Mutations in a minibinder against a Rhodospirillales solute-binding protein

The target is a solute-binding protein family 3/N-terminal domain-containing protein from Rhodospirillales.

Target sequence: MMRVFIRGLFLLAMAWGGGGTAAAETVRVGGYPFPPFVEADGSGLARDLIDTLNKAQSDYVFTFVPVAARRRYGDLAEGRFDVMFFESPEWEWAEKGLPVDFTAIYLRGGEVFVARAQPGRGQDYFAELKGKSLVGILGYHYGFADFDADPGRLARDWNMKLVGSHSSSIDMVLAGRVDMAVVTDSYLWTYLGRTPEARRALLVSERLDQVYRHRALVRRGGPIAVATLDELLRRLDKDGTLPALWKRAGIVR

Starting binder: MKRDLTDDEFYDYAYDLYDELEDNKITLDEAIERLRAYLASYPNGAAFSPLFDDFEKLFDQFDEYR

Predicted starting complex, target first:
Amino acid sequence: MMRVFIRGLFLLAMAWGGGGTAAAETVRVGGYPFPPFVEADGSGLARDLIDTLNKAQSDYVFTFVPVAARRRYGDLAEGRFDVMFFESPEWEWAEKGLPVDFTAIYLRGGEVFVARAQPGRGQDYFAELKGKSLVGILGYHYGFADFDADPGRLARDWNMKLVGSHSSSIDMVLAGRVDMAVVTDSYLWTYLGRTPEARRALLVSERLDQVYRHRALVRRGGPIAVATLDELLRRLDKDGTLPALWKRAGIVR
Amino acid sequence: MKRDLTDDEFYDYAYDLYDELEDNKITLDEAIERLRAYLASYPNGAAFSPLFDDFEKLFDQFDEYR
């Protein structure tokens, strides 16, 4: 007598991941000291933009990675960050031959010259840079020097010293140690708004050393495609989110 | 040293330290100590204290957790 018992109950233990969504992709945003966009402590407008992007979608988590200005190229090549905001293709990226793409421009700005105010000194003071001493930031690129950043060439060809901060540059001008500083215009507006004595003691150029055409740099082969980030930025611009952010930060006049 | 340090000499030395840091040839602590010792060797080294502080912060960009 053969017994056949059939157990039709089959426990399916195979989880195909269950149609659950994957965890959001982490996108590392590199930033070097570039106030007001990136402050030395890693705060600033880049962090506010990261927070805005994280609130606006759920496919990505943007995080901040501090970067030294002159190491941005090596750090990108090593995969230490994937995106950099407030960047420009004019700042040595083509010369480095690195696999990067750039979004459209989402913000404009500039750099200006700053000198000590003196009786009879006007805008014509800024027309000729040769024969004057300059101070700027180590790792920045300067329009008057065809976007050069090399300390030796800037010193030799332009009598330019390089320091770590705009506040140090301005202090050198006020102390009479250099004739002119080159300063990010949005930093300067906030600084002068908070320091009325400096506003009276300084002459600010109408001449721009450069116009900032801020784009996001995107590493090819990273967690986000340039087209995707570009669409996110365009959407936030069109719906007023980015314009409101720029206005709250005091960087649009 | 009996003579004063010039601005050009300070910047040349500081830039050389920055280049060595960038190339991983020296540590952050070595760069800071060399710059401090360099200034201490000159009668006017104290006049560079604001620039020393600025370059110390600039060198801190190469800290491990930067």

Every structure and every effect on binding described here comes from prediction, not measurement.

Candidate 1. D8F with A47S yields a binder predicted to grip the target less firmly than the starting sequence. In binder helix 1, Asp8 forms a salt bridge with target Lys161, whereas Phe8 lies against target Ala155 and Arg156. In helix 3, Ser47 loses alanine's faint contact with target Arg177. The pose shifts and binder Asp7 loses its bridge to Arg177, although new bridges form elsewhere. The lost charge at position 8 may be responsible, but the two mutations are not separated. The start remains the parent sequence.

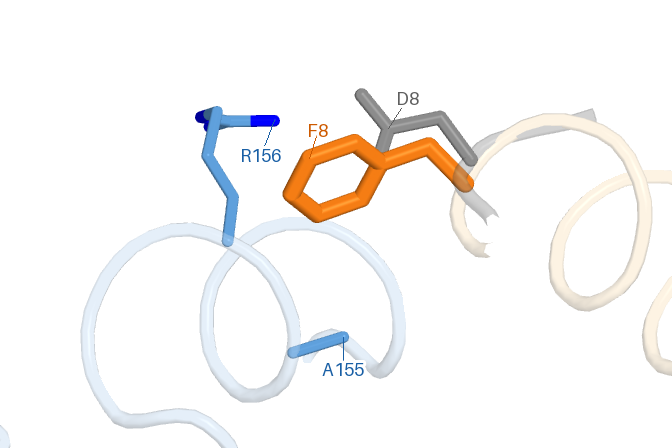
D8F near target Ala155 and Arg156, with the old binder laid onto the new pose; in the close-ups the old side chain is gray, the new one orange and target residues blue. Throughout, dashed lines are the polar contacts of just the one model drawn; only those that persist from model to model count as bonds in the text.

Candidate 2. With D19Q installed, the binder is expected to prove far inferior to the parent sequence. Asp19 in helix 1 pairs with target Arg70, which the neutral glutamine only grazes, and binder Glu22 stops packing against that arginine too. This suggests that Arg70 needs an acidic partner here. The mutation is dropped.

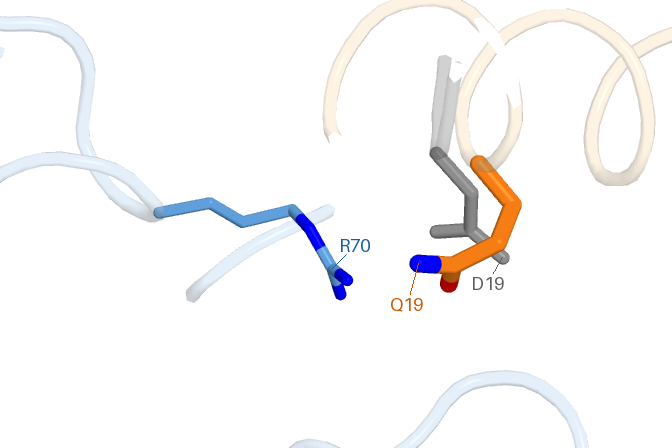
D19Q beside target Arg70.

Candidate 3. Y65A is classed as affinity-neutral by the prediction. Tyr65, at the end of binder helix 3, only brushes target Pro66, and alanine makes no lasting contact, so there seems little to lose. The parent sequence is kept.

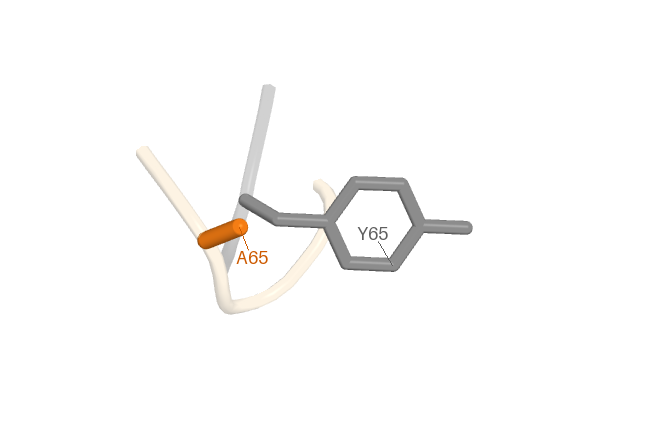
Y65A, with no target residue close enough to be drawn.

Candidate 4. F55L yields a binder with a much weaker predicted grip. Phe55 in helix 3 has only marginal contact with target Leu162, and leucine loses even that. Binder Gln61 also loses its hydrogen bond to the backbone of target Ala69. These small changes hardly explain so large a drop; the ring may help hold the binder in position. Phe55 stays.

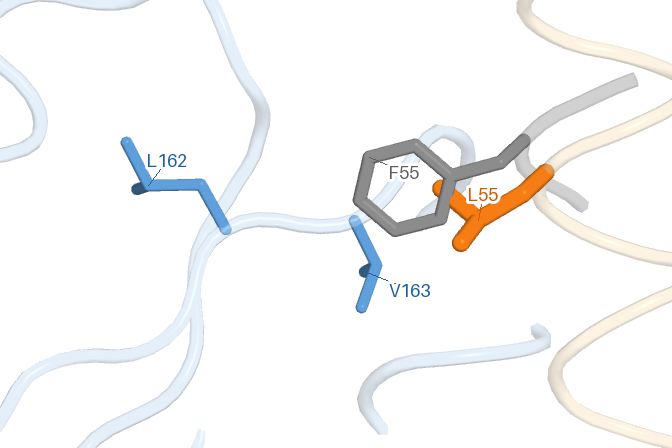
F55L near target Leu162 and Val163.

Candidate 5. With A47D and F62E installed, the binder is expected to prove superior. Position 47 remains at the fringe of target Arg177. Further along helix 3, Phe62 packs against target Ala68 and Arg71, whereas Glu62 forms a salt bridge with Arg71. That charge pair is a plausible source of the gain, but neither mutation is tested alone, and contacts elsewhere both form and break. Both mutations enter the parent sequence.

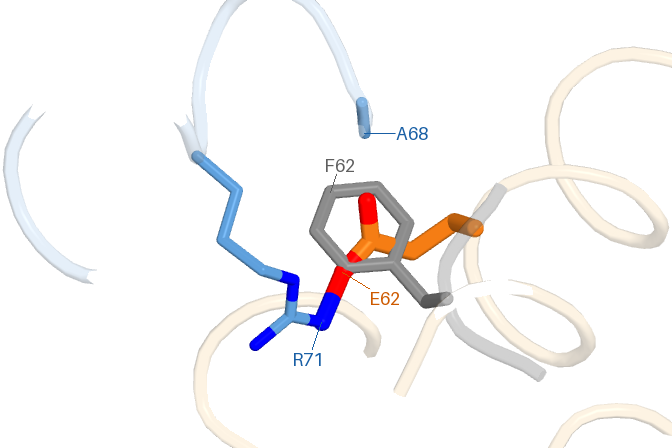
F62E with target Ala68 and Arg71.

Candidate 6. F55Y is classed as strongly affinity-enhancing in the prediction. Where the phenylalanine only skims target Leu162, tyrosine hydrogen-bonds to its backbone. The added hydroxyl probably gives the ring a polar anchor while preserving the shape that leucine lacks. Binder Glu22 and Phe48 also gain packing against target Arg70 and Arg177, respectively, while a few other contacts lapse. Tyr55 is carried forward.

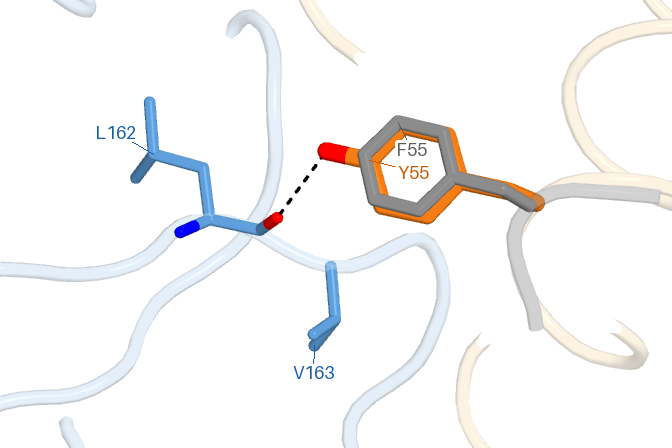
F55Y near target Leu162 and Val163.

Candidate 7. Y15P yields a binder predicted to hold the target far less firmly than the parent sequence. Tyr15 in helix 1 packs against target Pro151 and Leu162 and hydrogen-bonds to the Leu162 backbone. Proline keeps only the Pro151 contact. Lacking an amide hydrogen, it may also distort the helix, so this candidate cannot distinguish lost contacts from damage to the fold. Tyr15 is retained.

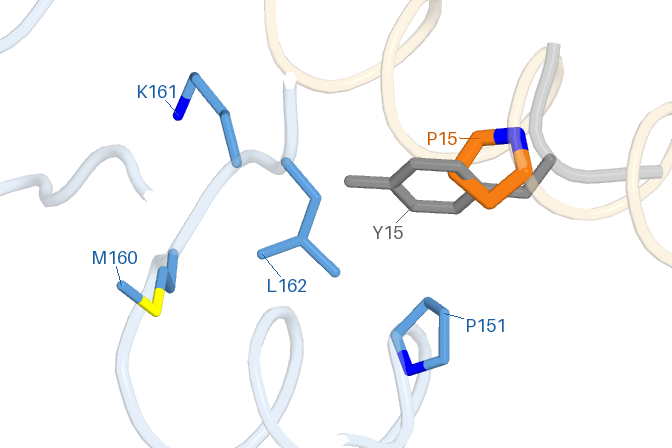
Y15P with target Pro151, Met160, Lys161 and Leu162.

Candidate 8. With E62W installed, the binder is expected to be greatly inferior. Tryptophan packs against target Arg71 and makes a backbone hydrogen bond to it, but the glutamate's salt bridge is gone. Nearby, binder Tyr65 loses contacts with target Pro33 and Ala40. Aromatic bulk appears to be a poor substitute for charge here, and the parent sequence stands.

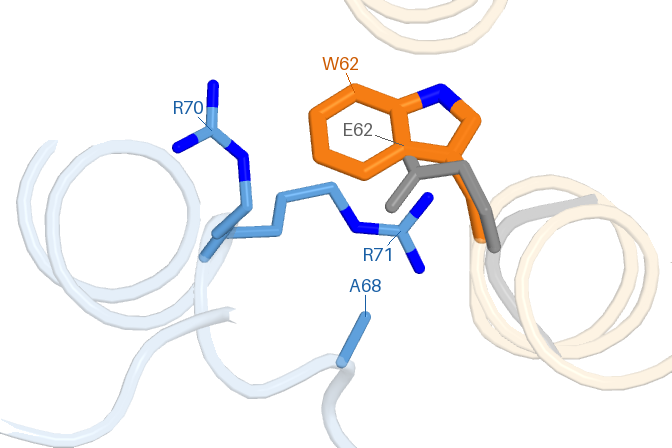
E62W with target Ala68, Arg70 and Arg71.

Candidate 9. Y15E is predicted to be strongly affinity-reducing. Glutamate barely reaches target Pro151 and Leu162, losing both the tyrosine's packing and its hydrogen bond. Since glutamate is comfortable in helices, this result and Y15P together suggest that the tyrosine side chain itself matters on this nonpolar patch. The mutation is discarded.

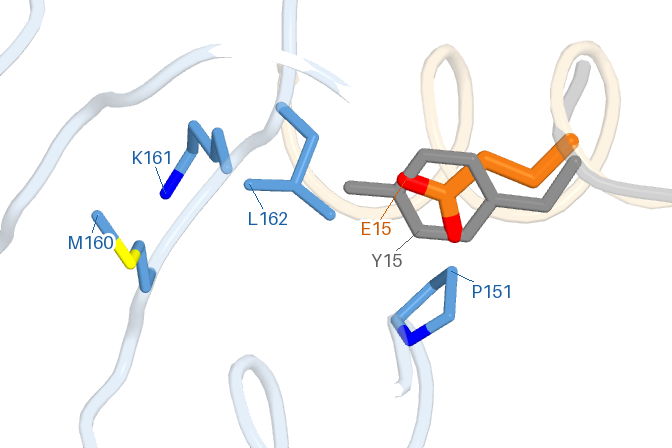
Y15E with target Pro151, Met160, Lys161 and Leu162.

Candidate 10. E22N yields a binder whose modelled grip is much looser. Glu22 in helix 1 both packs against target Arg70 and forms a salt bridge with it. The shorter, neutral asparagine instead contacts target Arg71, through packing and a backbone hydrogen bond. These new contacts apparently cannot replace the charge pair, and Glu22 stays.

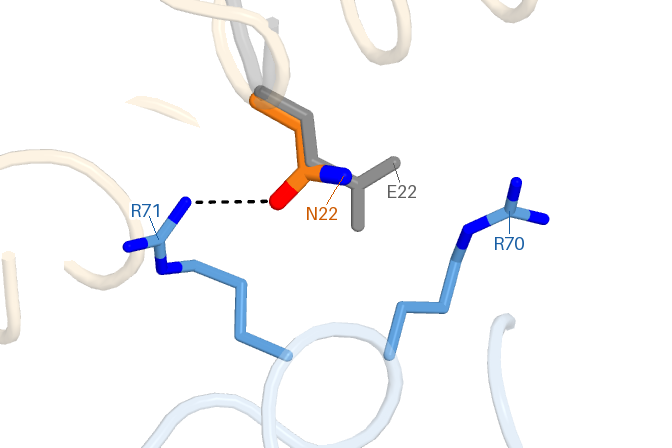
E22N with target Arg70 and Arg71.

Candidate 11. With D19E installed, the binder is expected to prove inferior. The charge is conserved, yet Glu19 has no stable target contact in place of the aspartate's bridge to target Arg70. One extra methylene probably misplaces the carboxylate. The predicted loss is smaller than for D19Q on its earlier parent, consistent with both charge and length mattering. Asp19 is kept.

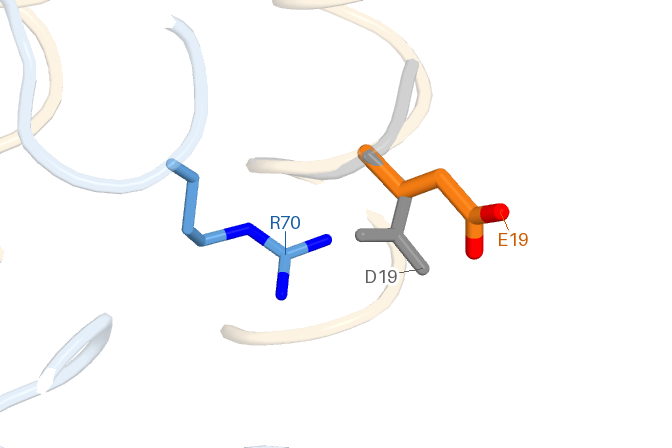
D19E beside target Arg70.

Candidate 12. E62P is classed as strongly affinity-reducing by the prediction. The complex cannot be modelled with confidence, so no new contacts can be assigned. Proline removes the charge that pairs with target Arg71 and may also disrupt the end of binder helix 3. The parent sequence is unchanged.

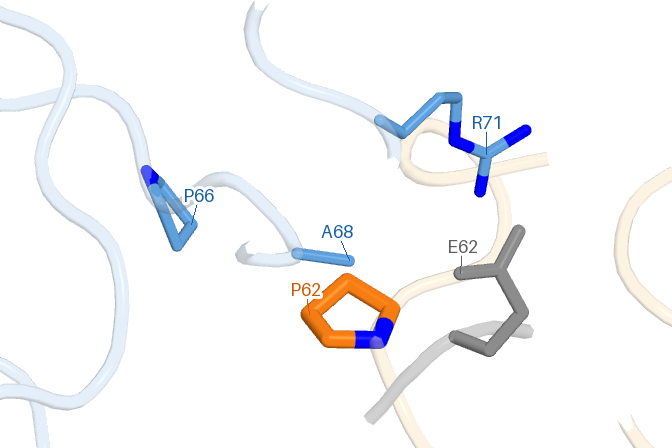
E62P laid onto the earlier design's pose, with target Pro66, Ala68 and Arg71.

Candidate 13. Y55R yields a binder predicted to grip far less firmly. The pose is again too uncertain to show what replaces the tyrosine's bond to the backbone of target Leu162. Arginine can donate hydrogen bonds, but a flexible, charged chain probably suits the surroundings of target Leu138, Leu162 and Val163 poorly. Tyr55 remains.

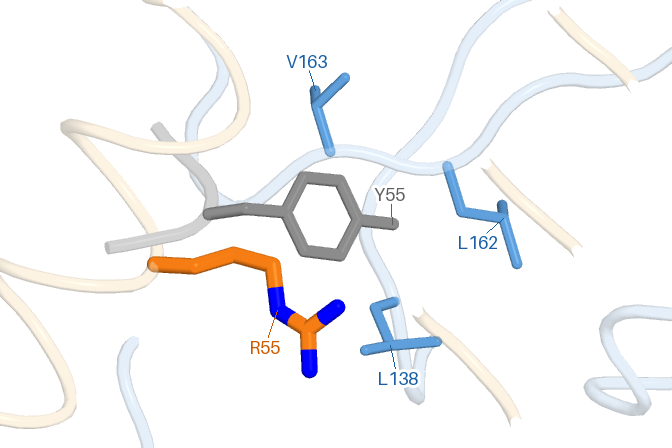
Y55R with target Leu138, Leu162 and Val163.

Candidate 14. With D8Q and E22W installed, the binder is expected to be far inferior. Gln8 trades the bridge to target Lys161 for faint contacts with that lysine and target Ala155. Trp22 leaves target Arg70 to pack against Arg71. Two salt bridges disappear together, so their shares are unknown, though E22N suggests that losing Glu22 could suffice. Neither mutation is kept.

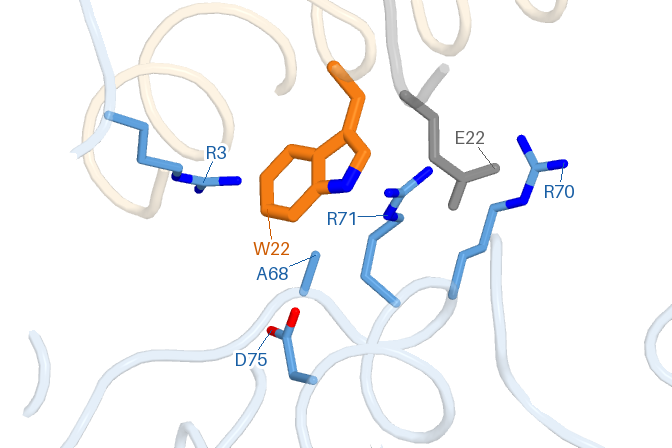
E22W with target Ala68, Arg70, Arg71 and Asp75.

Candidate 15. Y11F is classed as affinity-enhancing in the prediction. Tyr11 in helix 1 packs against target Lys161 and Val163; phenylalanine keeps both contacts and adds target Met172. Unlike those at positions 15 and 55, this tyrosine makes no hydrogen bond to the target, and removing its hydroxyl plausibly lets the ring settle against nonpolar side chains. Phe11 joins the parent sequence.

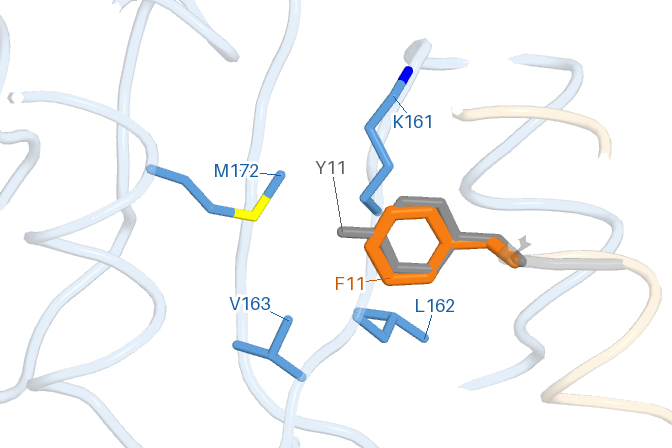
Y11F with target Lys161, Leu162, Val163 and Met172.

Candidate 16. Y65A yields a binder predicted to grip about as firmly as the parent sequence. Tyr65 now packs against target Pro33, Pro66, Val67 and Ala68 and has hydrogen bonds with target Ala40 and Arg80. Alanine keeps only the packing with Val67 and Ala68. The contacts do not explain why this costs so little, but the result agrees with candidate 3: a residue can touch much of the target and still appear dispensable. The parent sequence is kept.

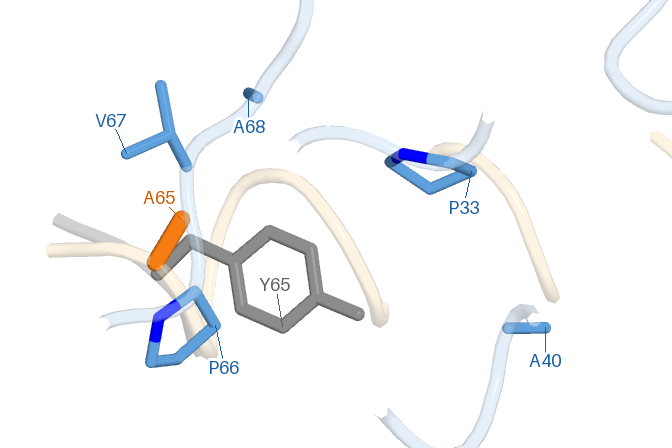
Y65A with target Pro33, Ala40, Pro66, Val67 and Ala68.

The best design carries Y11F, A47D, F55Y and F62E. It is predicted to bind far better than the start, with a confidently modelled interface.

Final binder: MKRDLTDDEFFDYAYDLYDELEDNKITLDEAIERLRAYLASYPNGADFSPLFDDYEKLFDQEDEYR

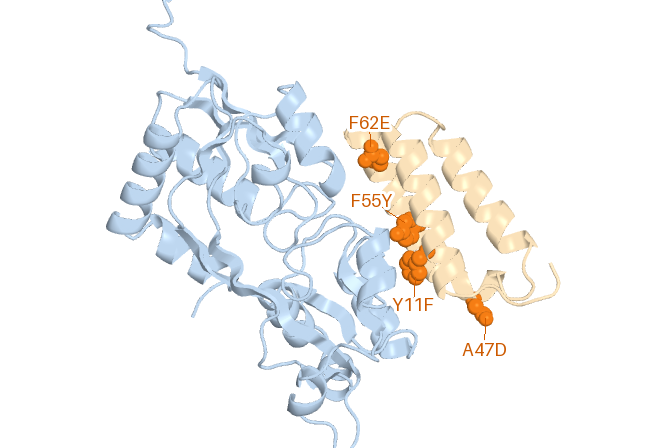
The final complex, with the target pale blue, the binder pale orange and the side chains that differ from the start as orange spheres.

The predictions favor an aromatic cluster against the target strand from Lys161 to Val163. Binder Tyr15 and Tyr55 each hydrogen-bond to the backbone of target Leu162, while position 11 prefers plain phenylalanine beside target Val163 and Met172. Around this cluster they favor acids facing the target's basic residues: Asp19 and Glu22 for Arg70, and Glu62 for Arg71. Binder Asp8 also pairs with target Lys161, but its value, like that of Asp47, is never isolated. Binder Asp7 and Asp54 contact target Arg177 and Ser168, respectively, and are untested. Position 65 tolerates alanine.

The predictions argue against neutralizing the acids at 19, 22 and 62, lengthening Asp19, replacing the rings at 15 and 55, or putting proline in the contacting helices.